Nanobody variants against a Rhizobiaceae gamma-glutamylcyclotransferase family protein

The target is a gamma-glutamylcyclotransferase family protein from Rhizobiaceae. Its binding site is made of loops that carry aromatic, aliphatic, polar and charged side chains, and the binder is a nanobody (VHH). All structures and binding effects described here come from prediction rather than measurement.

Target sequence: MVEIVHVFAFGTLKKGFVLHQRGLAGAHYCGRAQTRKAYPMVIAGQWFAPMMFDEPGTGSIVSGELYELSGEMLSKLDRLESVGQPGHFRKRIELETASGNLADAFAYFKARRLAVPIYTGYLSTYDDDRFVPTERRS

Starting nanobody: EVQLVESGGRLVRTGGSLRLSCAASGSTISSYNMGWFRQAPGKEREVVALIIVARGTTEHADFVKGRFTISRDNAKNTVYLQMNSLKPEDTAVYYCAAIGPRAGKVYWGQGTQVTVSS

The two are predicted to dock like this:
């Protein structure tokens, strides 16, 4: 396993959002980035989660943050993001950094069938405040 | 298991008012986020209004703000959509949704047609 990996945070893992500390504490912030291809990103489901679908060429260029992590940290992040449950996965995607350089990083995707219902059109930036973290779920 | 039946949709004139009802059975709705969605011909289903239990709030889409109001009556296990100042662009099938406490579960009604004539 490669000791150092990169993750693109576009949703609740971004700095200032509810899962940032839980998911990325200790990770090295590498700056802002955006996807090279368009991806559909919406707010969906009973917990108002940001969901990005692996459907490149549809939606918008998605903005976010690039982080550098250890393989151990990636494993913990996979558990937080429920990788291994049906419809939850990560995939390496191409990014453009704020300086214009190309980068690759993992992004956490959901299958479109999990997005029930969808509350928004396709978004370029996540700034919705309705997400309900696990500890607030009845 | 929740079953939802919408009623109240009909033909009304521009500027008119209409109240839609969504009667729920099989489970109480107090723990569900409840919503009204609509779908016009050739368009995707879109959210109109929501009751969000975790936040204790209601929300309305910008295109209906000030004109439509979602409410519920837990004793009657019913959700309502009061629609005022109706416009032809409000013409659609209106669906009630119960967005329920288990992940991935949304219960839909069959829909009720609202038609707004000029």

Residues are numbered sequentially along each chain, with no antibody numbering scheme. In the starting model, nanobody framework residues F37 and V47 rest against target P117 and Y119, respectively. In CDR2, L50 contacts target F48 and Y119, and I52 also meets F48. Nanobody R55 forms a salt bridge with target D129, hydrogen bonds to its backbone and lies against target R130, which in turn pairs with nanobody E59. In CDR3, I99 contacts target Q46 and P117, the backbone of P101 hydrogen bonds to Q46, and V106 sits against target V116.

Each design makes one nanobody mutation in the incumbent, meaning the best design so far, and is compared with it. The starting nanobody is the first incumbent.

L50F is a far poorer predicted binder. The CDR2 leucine lies against two aromatic target residues, F48 and Y119, whereas the phenylalanine variant cannot be placed reliably on the target. A larger, rigid ring may not fit here, despite the aromatic neighbors.

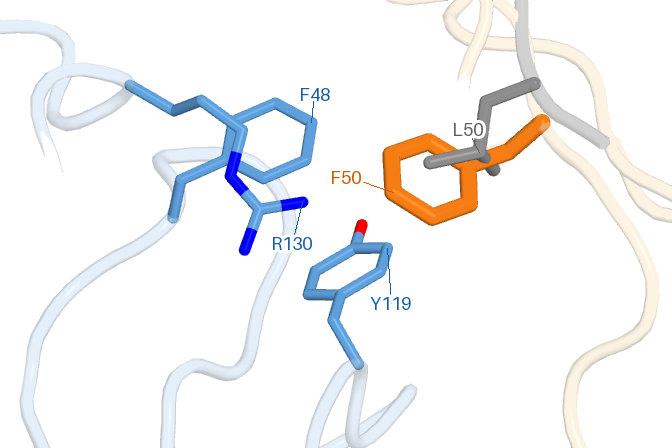
L50F near target F48, Y119 and R130, with the old side chain in gray, the new one in orange and target residues in blue. Each close-up shows one of several predicted models, with close polar atoms joined by dashes; only those that persist from model to model count as bonds in the text.

L50M is predicted to be severely damaging. Methionine is hydrophobic and flexible, yet no dependable binding arrangement emerges when it replaces the leucine beside target F48 and Y119. Together with the phenylalanine result, this suggests that leucine's compact, branched shape matters. L50 stays.

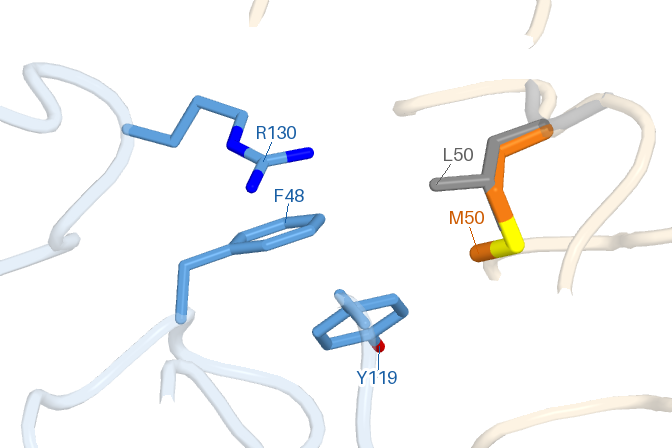
L50M, with the variant superimposed on the earlier design's pose, beside target F48, Y119 and R130.

For I99N, the predicted effect is strongly negative. Isoleucine gives CDR3 a nonpolar surface against target Q46 and P117, and with asparagine the modelled complex becomes uncertain. A polar amide is probably a poor partner for the proline ring.

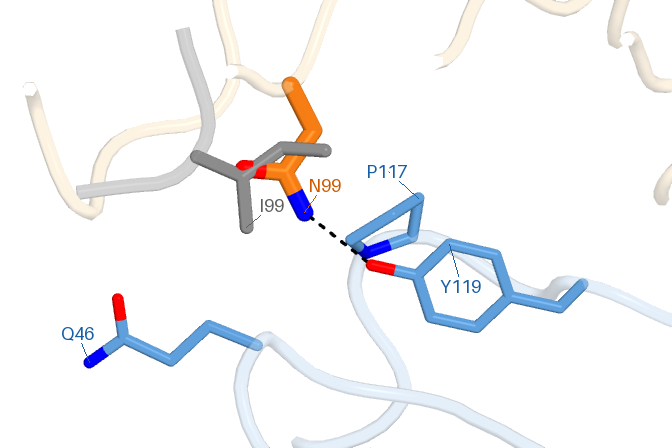
I99N with target Q46, P117 and Y119.

I99T is computed to be highly unfavorable. Threonine keeps isoleucine's branch at the beta carbon but is shorter and carries a hydroxyl. The variant has no trustworthy placement, so branching alone appears insufficient to maintain the contact with target Q46 and P117.

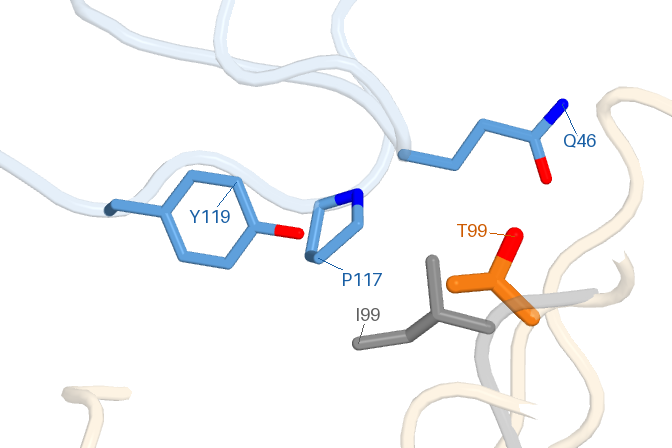
I99T, with the variant overlaid on the earlier design's pose, near target Q46, P117 and Y119.

The E59I design is a much poorer predicted binder. The CDR2 glutamate forms a salt bridge with target R130, which an uncharged isoleucine cannot do. Losing that pair is a likely cause, although the new complex is too uncertain to show it.

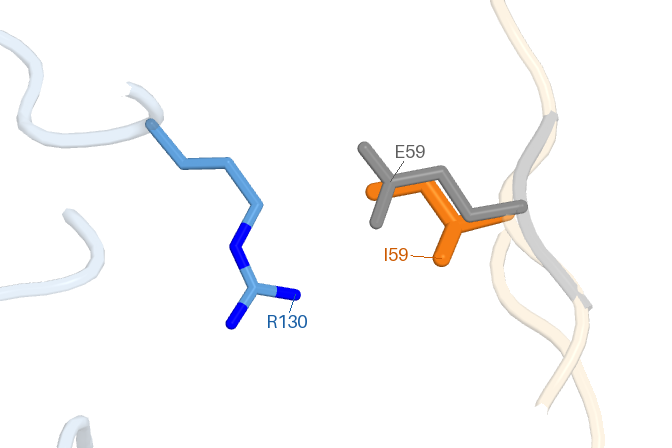
E59I and target R130, with the variant placed on the earlier design's pose.

V106N is computed to be unfavorable. Like the valine, the asparagine in CDR3 touches target V116, and it adds a hydrogen bond to that residue's backbone. Nanobody I52 and E59 also gain packing against target R130, and nanobody A54 against target V132. These added contacts do not explain the result. One possibility is that stripping water from the amide costs more than the hydrogen bond returns.

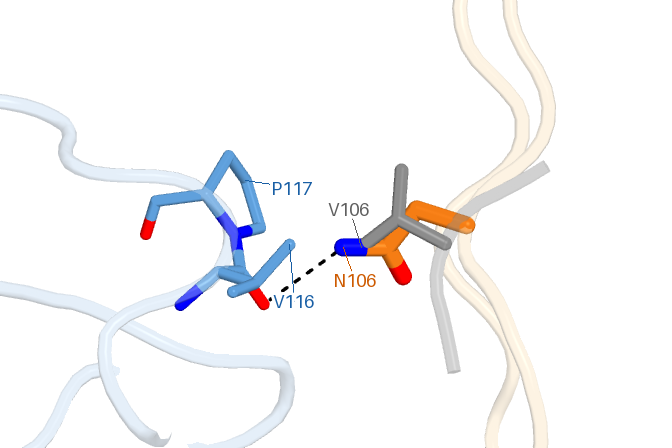
V106N beside target V116 and P117.

With E59W, the predicted effect is large and negative. Tryptophan can in principle stack against arginine, but it gives up the salt bridge to target R130, and no reliable binding mode is found for this variant.

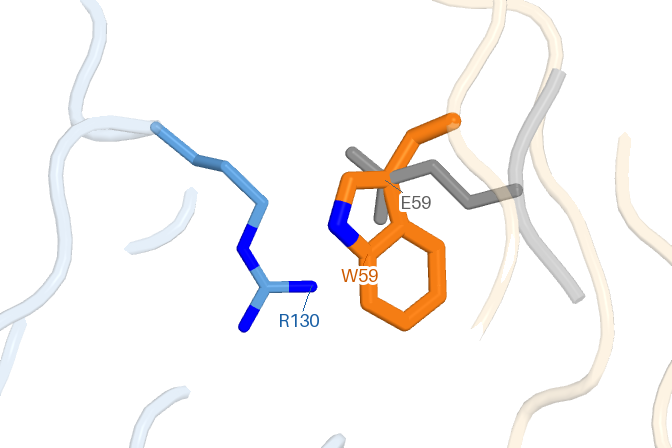
E59W next to target R130.

I99L is predicted to be very damaging. Leucine matches isoleucine in size and differs in where it branches, yet the arrangement against target Q46 and P117 gives way to an uncertain model. The position seems to need a particular shape as well as nonpolar character. The starting nanobody remains the incumbent.

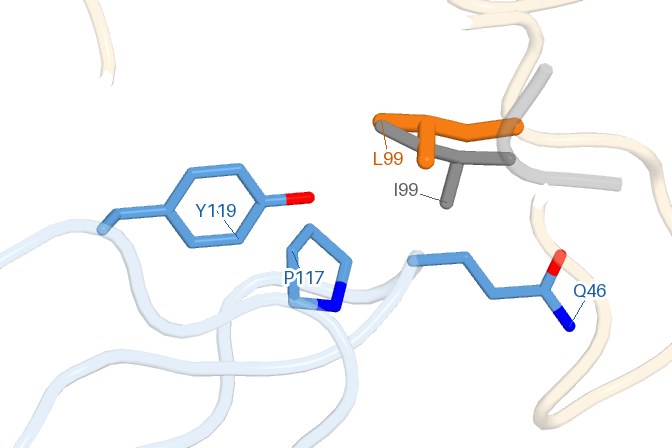
I99L with target Q46, P117 and Y119.

K105E is a better predicted binder and becomes the incumbent. The CDR3 lysine has no steady target contact, and the glutamate only grazes target Q46. The larger changes occur around it: the backbones of nanobody G100 and G104 gain hydrogen bonds to Q46, and nanobody V106 moves from target V116 to Q46. Meanwhile, nanobody R55 loses its hydrogen bond to the target D129 backbone. The charge reversal may act indirectly, helping CDR3 settle around Q46.

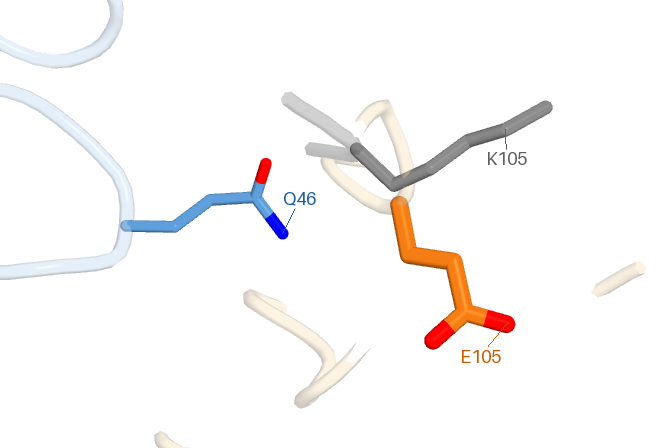
K105E near target Q46, with the old binder superimposed on the new pose.

E105Y is a poorer predicted binder than this incumbent. The glutamate's light touch on target Q46 disappears, and tyrosine finds no consistent partner. The backbones of nanobody G100 and R102 lose hydrogen bonds to Q46, and nanobody I99 loses contact with target Y119. New packing, of nanobody L50 against target F48 and of V106 against target V116 and P117, apparently does not compensate. This fits the idea that glutamate supports the loop's hold on Q46, and E105 is kept.

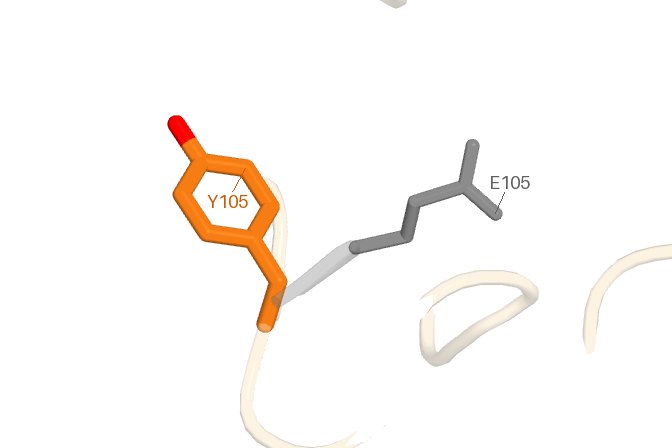
E105Y, with the old binder overlaid on the new pose and no target residue close enough to be drawn.

For P101D, the predicted effect is positive. In the incumbent, this CDR3 proline rests against target S138. Aspartate keeps that contact and adds a hydrogen bond to the serine, which a proline side chain cannot offer. Nanobody R55 also regains its hydrogen bond to the target D129 backbone, and either bond may contribute. The incumbent is now K105E+P101D.

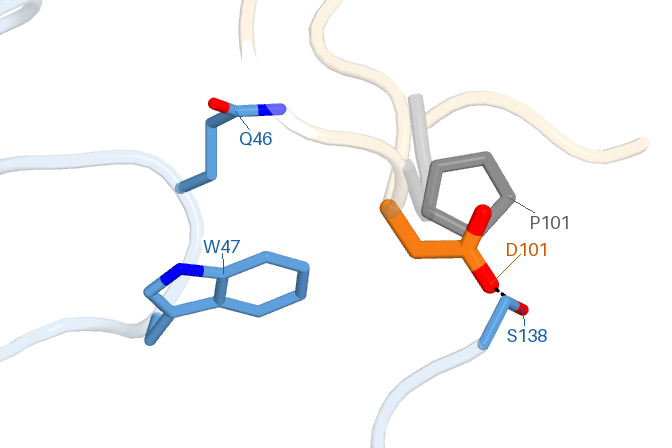
P101D with target Q46, W47 and S138.

On this background, E59W is computed to be unfavorable. The tryptophan lies against target R130 in place of the glutamate's salt bridge. Nanobody L50, I52 and A54 gain contacts with target F48, R130 and V132, respectively. However, nanobody R55 loses its salt bridge to target D129, and the G100 and R102 backbones lose their hydrogen bonds to target Q46. Extra packing seems a poor trade for these polar interactions.

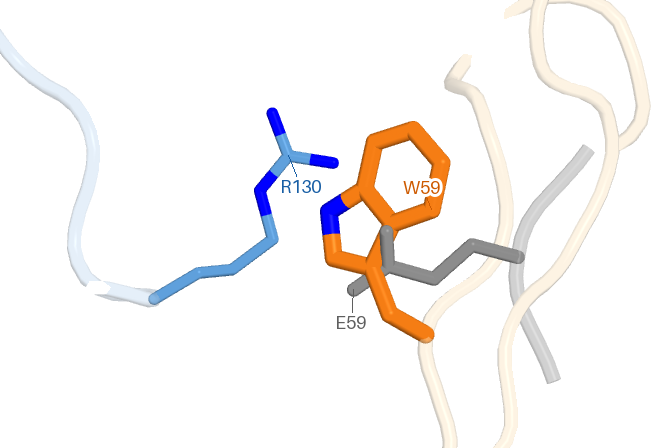
E59W beside target R130.

Adding I99L to K105E+P101D gives a far poorer predicted binder. The isoleucine here touches target Q46, P117 and Y119, while the leucine variant has no well-defined position on the target. The same outcome on both backgrounds strengthens the inference that isoleucine's shape matters.

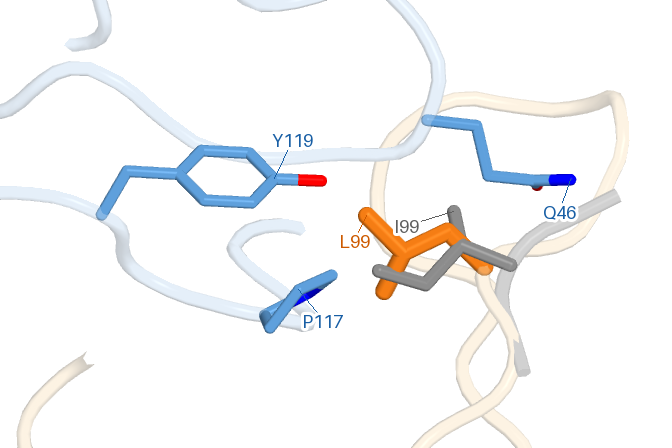
I99L, with the variant set onto the earlier design's pose, near target Q46, P117 and Y119.

V106W is predicted to be severely damaging. The incumbent's valine sits against target Q46, and the model with tryptophan is too uncertain for its contacts to be read. The bulky indole may crowd the region where CDR3 meets Q46. Taken with V106N, this points to a small nonpolar side chain at this position.

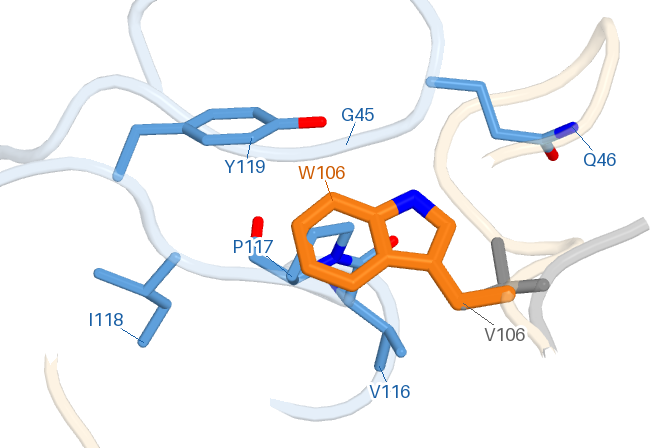
V106W, with the variant superimposed on the earlier design's pose, among target G45, Q46, V116, P117, I118 and Y119.

E59R is computed to be strongly unfavorable. It replaces the acidic partner of target R130 with another positive charge, and no credible complex is obtained. Repulsion may contribute, but loss of the salt bridge is what the isoleucine, tryptophan and arginine variants share. E59 is retained.

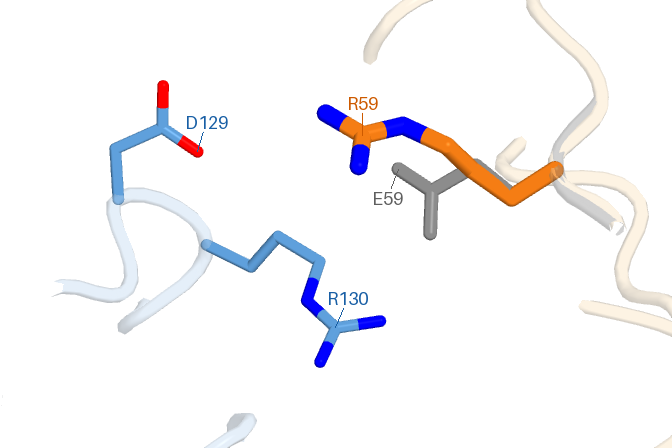
E59R near target D129 and R130, with the variant overlaid on the earlier design's pose.

The best design overall is K105E+P101D. It is a far better predicted binder than the starting nanobody, and its interface is modelled with confidence.

Final nanobody: EVQLVESGGRLVRTGGSLRLSCAASGSTISSYNMGWFRQAPGKEREVVALIIVARGTTEHADFVKGRFTISRDNAKNTVYLQMNSLKPEDTAVYYCAAIGDRAGEVYWGQGTQVTVSS

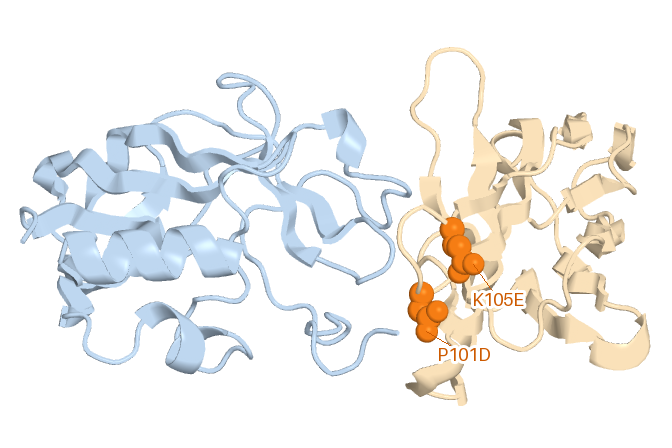
The whole final complex, with the target in pale blue, the nanobody in pale orange and the side chains that differ from the start as orange spheres.

The predictions favor a binder whose CDR3 gathers around target Q46, with backbone hydrogen bonds from G100, R102 and G104 and nonpolar contacts from I99 and V106. They prefer glutamate at nanobody position 105, probably for its effect on the loop, and aspartate at 101, where it can hydrogen bond to target S138. The target's hydrophobic patch of F48, P117 and Y119 is covered by nanobody L50, I52 and I99, together with framework F37, V47 and W108. The charged part of the site is met by opposite charges, nanobody E59 to target R130 and nanobody R55 to target D129. The roles of positions that were not mutated rest on modelled contacts alone.

Among the variants tried, the predictions favor keeping leucine at nanobody position 50, an acidic side chain at 59, isoleucine at 99 and the small, nonpolar valine at 106. They disfavor large aromatics at 50, 59, 105 and 106, polar replacements at 99 and 106, and removal or reversal of the charge at 59. At 50 and 99, even conservative hydrophobic swaps are predicted to be very damaging.